The starting design was a 120-residue nanobody set against ThiS, a small bacterial sulfur carrier in thiamine biosynthesis.

Target: MISVRINGEQKTIEQSNVAELIEALGYAPDKVAVECNMVILGRNLWSGTTLRDGDILEIIGFVGGG

Starting nanobody: EVQLVESGGGLVQAGGSLRLSCAASGFTGDVVNTTWYRQAPGKEREWVAAIDDDGDIIYADSVKGRFTISRDNSKNTVYLQMNSLKPEDTAVYYCNVQELGPSGDQNSYWGQGTQVTVSS

In silico complex, binder last:
Amino acid sequence: MISVRINGEQKTIEQSNVAELIEALGYAPDKVAVECNMVILGRNLWSGTTLRDGDILEIIGFVGGG
Amino acid sequence: EVQLVESGGGLVQAGGSLRLSCAASGFTGDVVNTTWYRQAPGKEREWVAAIDDDGDIIYADSVKGRFTISRDNSKNTVYLQMNSLKPEDTAVYYCNVQELGPSGDQNSYWGQGTQVTVSS
Repeated sequence: MISVRINGEQKTIEQSNVAELIEALGYAPDKVAVECNMVILGRNLWSGTTLRDGDILEIIGFVGGG
Repeated sequence: EVQLVESGGGLVQAGGSLRLSCAASGFTGDVVNTTWYRQAPGKEREWVAAIDDDGDIIYADSVKGRFTISRDNSKNTVYLQMNSLKPEDTAVYYCNVQELGPSGDQNSYWGQGTQVTVSS
């Protein structure tokens, strides 16, 4: 269990990587972007990115540009 | 060899426009996304716009409606069109490219930055 901040709220989570967290939170992976610790993290890198205690994440909706 | 070449910075009056370019070459893996960051004196580096390999785009709230990110795959170049510039947009602008290699290794590359100065 680790504590992270997600979109400004502290949460205790069981997930070990960013891909697992996005799925557990119920986001559609193709509809969101992730900022982790001030750095935009590309979607194909999520499963290889380990979450650590104190991480700060922003989950960001894509700009619909139609 | 991976190369990122940034260009397009300069001095411009408030209300003006600039177009930054980030030309990328030499990648052996898949480019996952390209993000423009900026860093003003005395401040932390912050992202401003990003485009991924599917063409999905995000903007920071501070630049929405004024900045436009785009990609020209024929030139392996990502652009940042900056309109309605304000003095608070003054910063060094960096491009960052993330790559996923064939073995699953993750790489991140930074340009040297290009100065944007907006005078009032």

Nothing was tested at the bench; all structures and effects on binding here were predicted by a model. Numbering runs sequentially along each chain, without an antibody scheme.

The nanobody lay across the target's V39 to L45 stretch and neighbouring strands. From its framework, Y37 touched target V39 and hydrogen-bonded to the I40 backbone, while W47 covered target I40 and I60 and bonded to E35. In CDR1, V32 rested on target G42, N44 and L45, and T35 on I40. CDR2 paired D52 and D54 with target R43 and set I58 against target A33, I40, I60 and F62. From CDR3, Q98, L100 and Q106 surrounded target L45.

## Design 1: D56V and I57L

I'd call D56V with I57L, both in CDR2, a predicted loser for binding. Valine kept the aspartate's contact with target F62, but L57 only grazed target G66, without I57's backbone hydrogen bond to V63. Leucine has the same backbone groups, so the chains presumably shifted, through either swap. The starting design stayed.

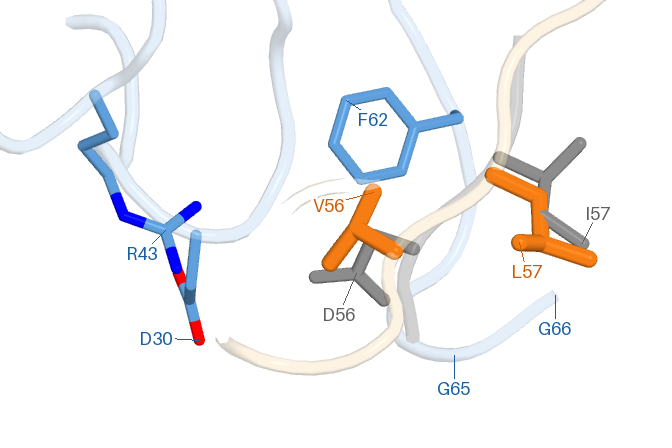
D56V and I57L near target R43, F62 and G66, with old side chains gray, new ones orange and target residues blue. In every panel, a dashed line is a polar contact in that particular model; the text follows the consensus of the predictions, so the two can differ.

## Design 2: N33I

The model said N33I, in CDR1, strengthened the interface. The asparagine had only brushed target I40, L41 and G42, whereas isoleucine settled against G42. Glycine leaves its backbone exposed, and a branched hydrocarbon probably covered that surface better than a polar amide. This became the best design so far.

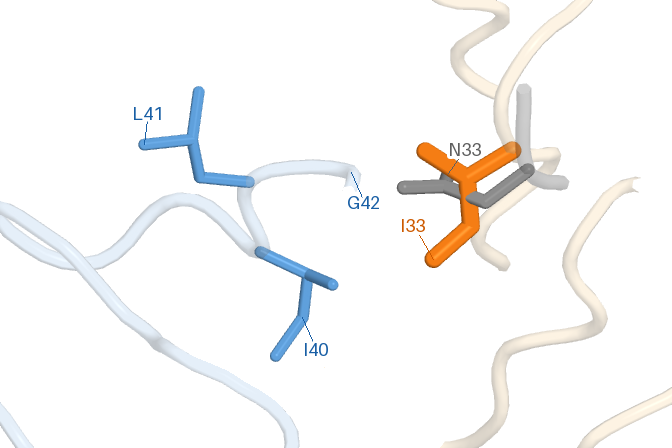
N33I beside target I40, L41 and G42.

## Design 3: I57G and E99P

I57G in CDR2 with E99P in CDR3 was likely very detrimental to binding, relative to the best design so far. No reliable pose emerged. I57 by now only skimmed target F62, as E99 did L45, so lost contacts explained little. Glycine loosens a backbone and proline constrains it, and either could have upset a loop.

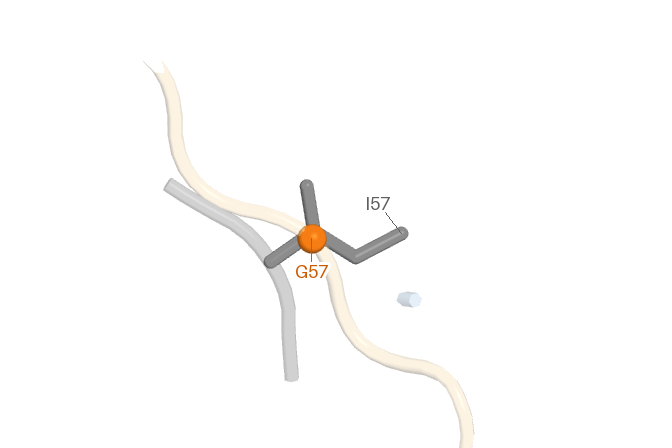
I57G overlaid on the earlier design's pose, with no target residue close enough to draw.

## Design 4: Q106Y

I'd call Q106Y, in CDR3, a heavy loser for predicted binding. Glutamine had hydrogen-bonded to the backbone of target L45 and lain against L45 and G48. Tyrosine kept only the L45 packing. I suspect its rigid ring could not put a polar group where the flexible amide had reached.

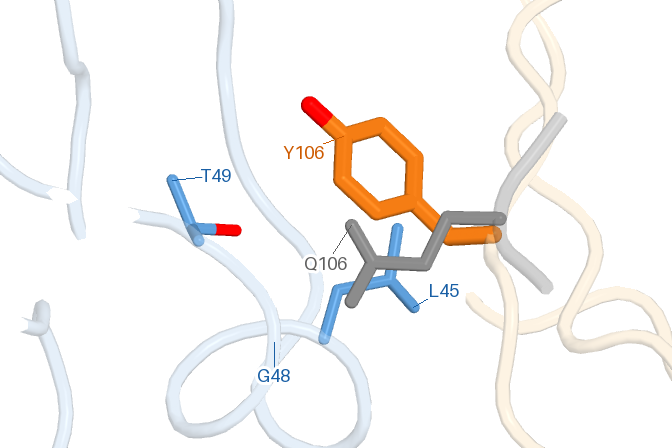
Q106Y with target L45, G48 and T49.

## Design 5: T35V and Q98N

The model said T35V in CDR1 with Q98N in CDR3 greatly weakened the interface. Valine, shaped much like threonine, still met target I40. N98 still touched target L45 but lacked glutamine's hydrogen bonds to the I40 and G42 backbone, and binder Y37 lost its packing on target V39. An amide one carbon too short seemed the likelier cause, though neither swap was tried alone.

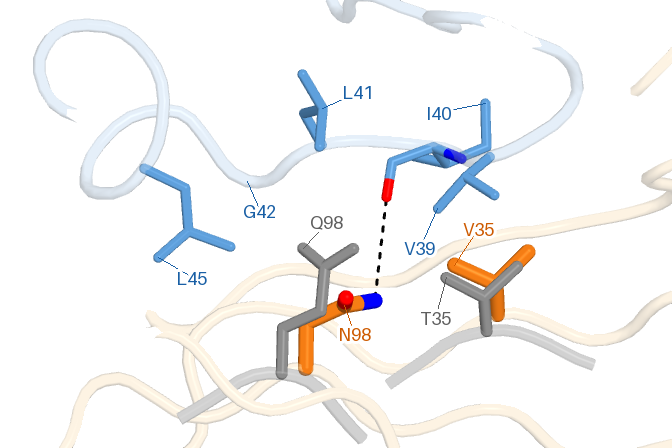
T35V and Q98N around target V39, I40, G42 and L45.

## Design 6: I58F

I58F, in CDR2, was likely very harmful to binding compared with the best design so far. Isoleucine had fitted among target A33, I40, I60 and F62; phenylalanine met only the target's V32 and A33. Binder W47 also lost its hydrogen bond to target E35, and binder D56 its contact with F62. The ring was apparently too bulky for this hydrophobic patch and disturbed its neighbours.

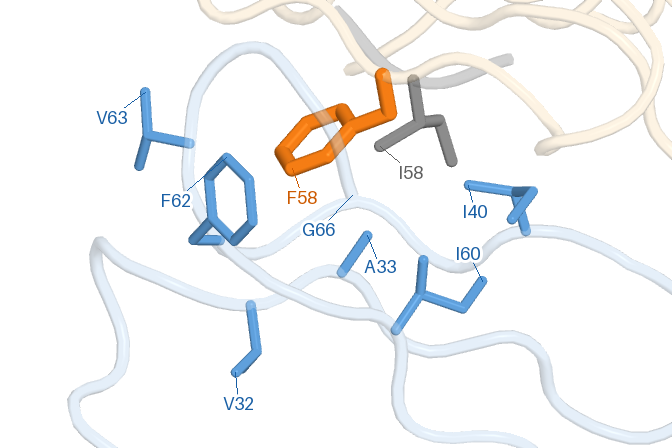
I58F among target V32, A33, I40, I60 and F62.

## Design 7: T35L and D52N

I'd call T35L in CDR1 with D52N in CDR2 a major predicted loser for binding. The model could not place this nanobody with confidence. Leucine may have crowded target I40, where threonine had sat, and neutral asparagine could not keep D52's salt bridge to target R43. The two effects could not be separated.

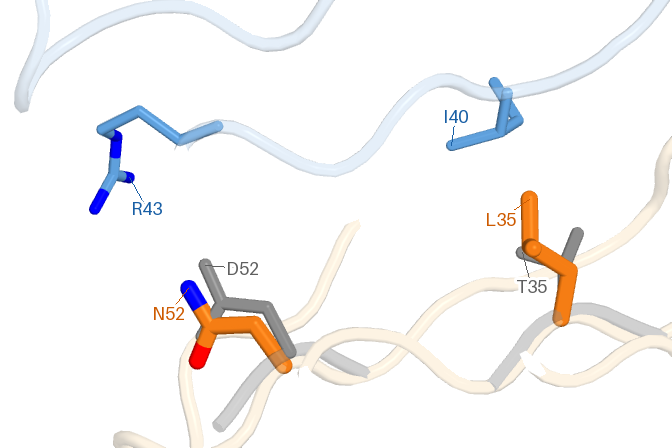
T35L and D52N overlaid on the earlier design's pose, near target I40 and R43.

## Design 8: D30R and D54Y

The model said D30R in CDR1 with D54Y in CDR2 strengthened the interface. Binder D30 had made no consistent contact, and arginine merely brushed target N44. Y54 gave up a salt bridge to target R43 but lay against R43 and N44 and hydrogen-bonded to N44. That broader contact plausibly outweighed the ion pair, although the arginine may have helped. Both swaps were carried forward.

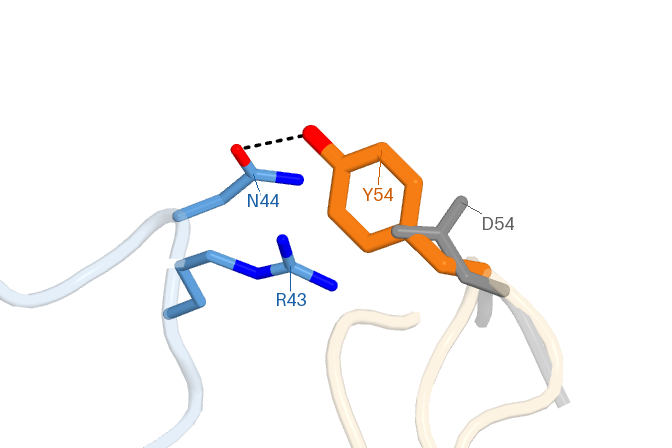
D54Y against target R43 and N44.

## Design 9: I33L and Y54N

Against the best design so far, I33L with Y54N was likely very detrimental to binding. In CDR1, L33 kept target G42 and added I40, but binder V32 came off G42. In CDR2, N54 hardly reached target R43 and lost tyrosine's packing and hydrogen bond at N44. Losing the ring probably mattered, though the leucine may also have displaced its neighbour.

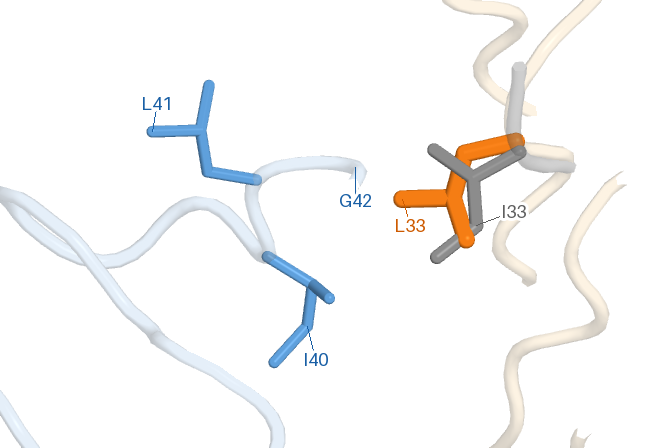
I33L beside target I40, L41 and G42.

## Design 10: V32A and Y54Q

I'd call V32A with Y54Q a loser for predicted binding. Binder V32 had spanned target G42, N44 and L45, while the smaller alanine reached only L45. Q54 just grazed target R43, so a longer amide did not replace the tyrosine either. Binder W47 gained packing on target E35, apparently too little to offset two thinned contacts.

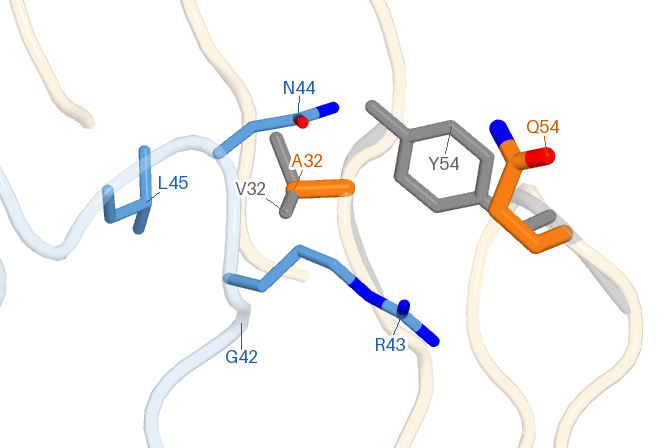
Binder swaps V32A and Y54Q along target G42, R43, N44 and L45.

## Design 11: I57K and I58V

The model said I57K with I58V, in CDR2, weakened the interface. Lysine stayed peripheral, like the isoleucine before it, skimming target F62 and V63. V58 kept target A33 and F62 but traded I40 for I60, and binder W47 picked up packing on target E35. The shorter side chain may have underfilled the space beside I40, but these modest changes did not settle the cause.

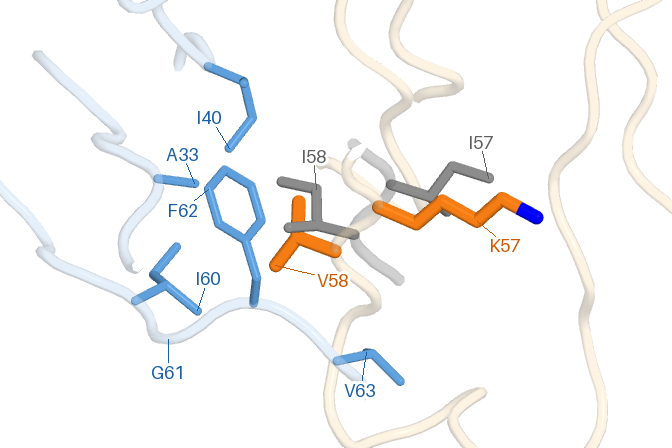
I57K and I58V near target A33, I40, I60, F62 and V63.

## Design 12: D52Y and I57S

D52Y with I57S, both in CDR2, was likely far worse for binding than the best design so far. No dependable pose was found. Tyrosine put a large neutral ring where aspartate had paired with target R43, and serine replaced an isoleucine that had scarcely met target F62. I suspect position 52 more, without a single swap to confirm it.

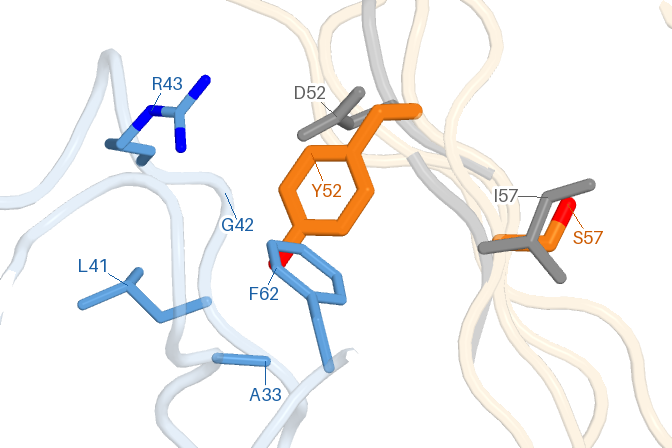
D52Y and I57S near target G42, R43 and F62.

## Design 13: D53E and D56M

I'd call D53E with D56M, in CDR2, a predicted winner for binding. E53 kept the aspartate's hydrogen bond to target N44. D56 had by then formed a salt bridge with target R43, which methionine exchanged for a glancing touch on V63. Binder W47 gained packing on target E35, while binder V32 lost N44. These contacts did not readily explain the gain. Both swaps joined the best design so far.

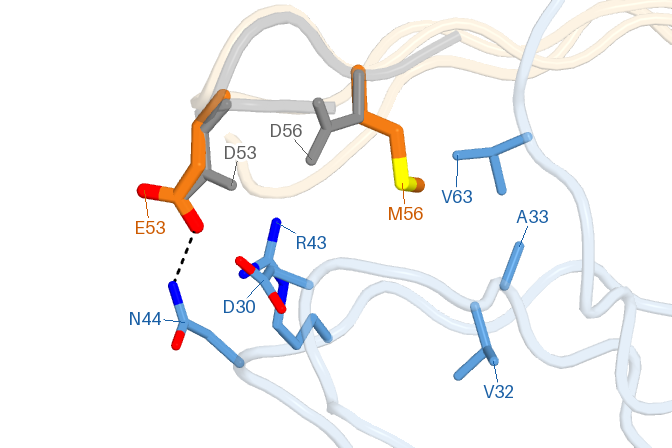
D53E and D56M near target R43, N44 and V63.

## Design 14: Y59L and Q98F

The model said Y59L in CDR2 with Q98F in CDR3 severely weakened the interface. It gave no trustworthy pose. Y59 no longer had a steady contact, whereas Q98 had packed on target L45 and bonded to the I40 and G42 backbone. A phenylalanine side chain cannot make those bonds, which made it the stronger suspect, though Y59 may have supported the nanobody's fold.

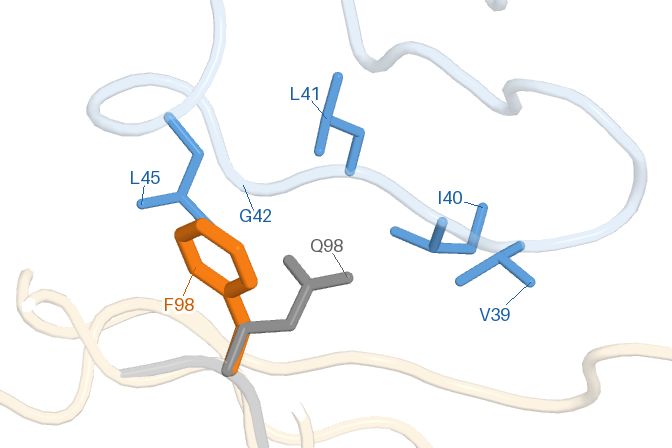
Q98F overlaid on the earlier design's pose, near target I40, G42 and L45.

## Design 15: M56D and Q106L

M56D with Q106L was likely very detrimental to binding, relative to the best design so far. In CDR2, the restored aspartate met target F62, and binder I57 regained its backbone bond to target V63. In CDR3, leucine kept target L45 and G48 but lost the hydrogen bond Q106 now made to T49. As with tyrosine there, a missing bond accompanied the drop, though undoing D56M may have contributed.

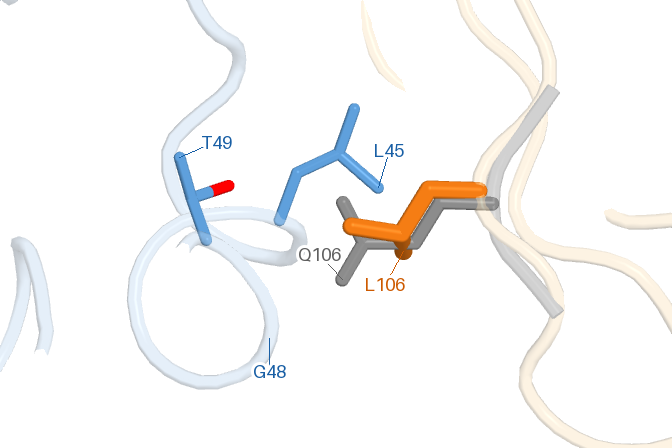
Q106L with target L45, G48 and T49.

## Design 16: D52I and Y54L

I'd call D52I with Y54L, in CDR2, a big loser for predicted binding. The nanobody had no convincing placement. D52 had been only grazing target R43, while Y54 had packed on R43 and hydrogen-bonded to N44. Two aliphatic side chains probably suited this polar helix poorly, and the aspartate may also have helped shape its own loop.

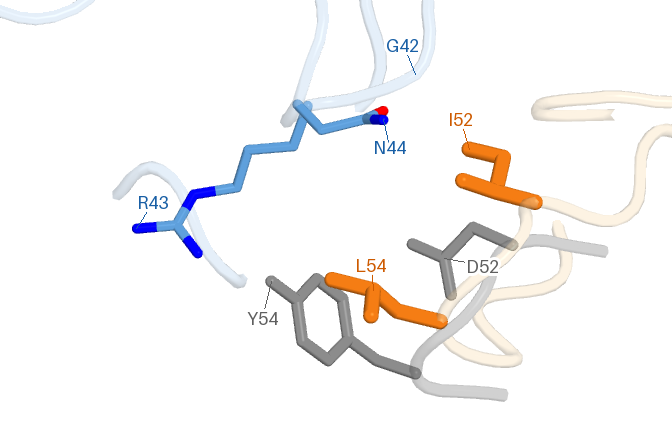
D52I and Y54L by target G42, R43 and N44.

## Design 17: A50N and E53Y

The model said A50N with E53Y, in CDR2, sharply weakened the interface. Its pose was too uncertain to read. Binder A50 had lightly touched target I40, and E53 had hydrogen-bonded to target N44. Asparagine may have forced a larger polar group against a hydrophobic surface, or tyrosine may have broken the N44 bond.

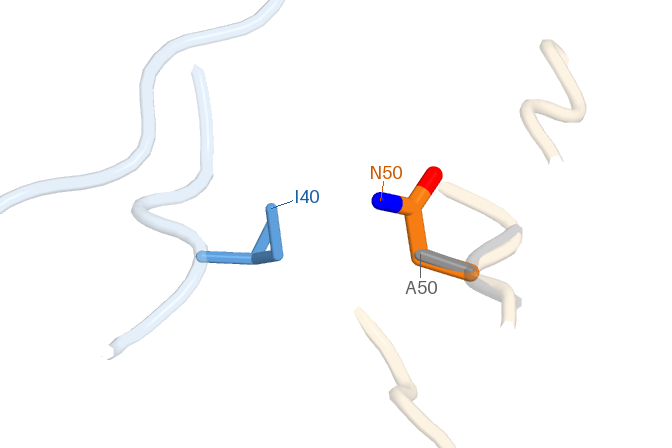
A50N overlaid on the earlier design's pose, beside target I40.

## What the predictions favored

Design 13 was the best overall, carrying D30R, N33I, D53E, D54Y and D56M. It was predicted to bind far better than the start, with a confidently modelled interface.

Final nanobody: EVQLVESGGGLVQAGGSLRLSCAASGFTGRVVITTWYRQAPGKEREWVAAIDEYGMIIYADSVKGRFTISRDNSKNTVYLQMNSLKPEDTAVYYCNVQELGPSGDQNSYWGQGTQVTVSS

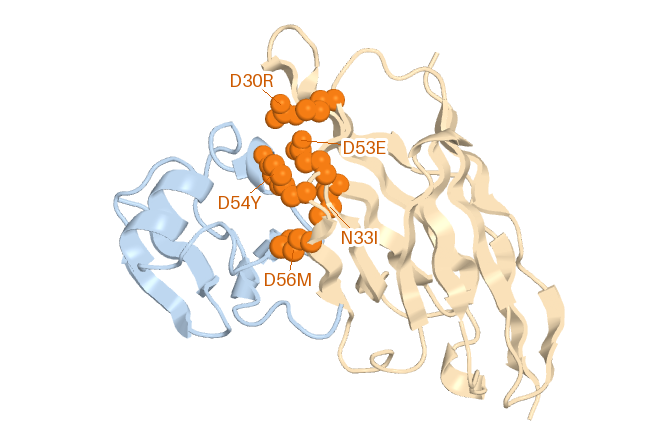
The final complex, with the target pale blue, the nanobody pale orange and side chains that differ from the start as orange spheres.

The predictions favored close-fitting cover over target I40 and G42: valine at binder position 32, isoleucine at 33 and 58, and threonine at 35. Framework Y37 and W47 combined packing with hydrogen bonds to the target's I40 backbone and E35, though neither was varied. Around target L45, L100 supplied hydrophobic contact, and glutamines at 98 and 106 had the reach to hydrogen-bond to the I40 and G42 backbone and to T49. At target R43 and N44, the favored arrangement was Y54, offering both a ring and a hydrogen bond, beside an acidic residue at 53.

The swaps to avoid, on predicted binding, were aromatic rings at 58 or 106, the only setbacks isolated by single swaps. Paired swaps also argued, less firmly, against replacing D52, Y54, I57 or Q98, shrinking the binder's V32, enlarging T35 or A50, and putting proline at 99.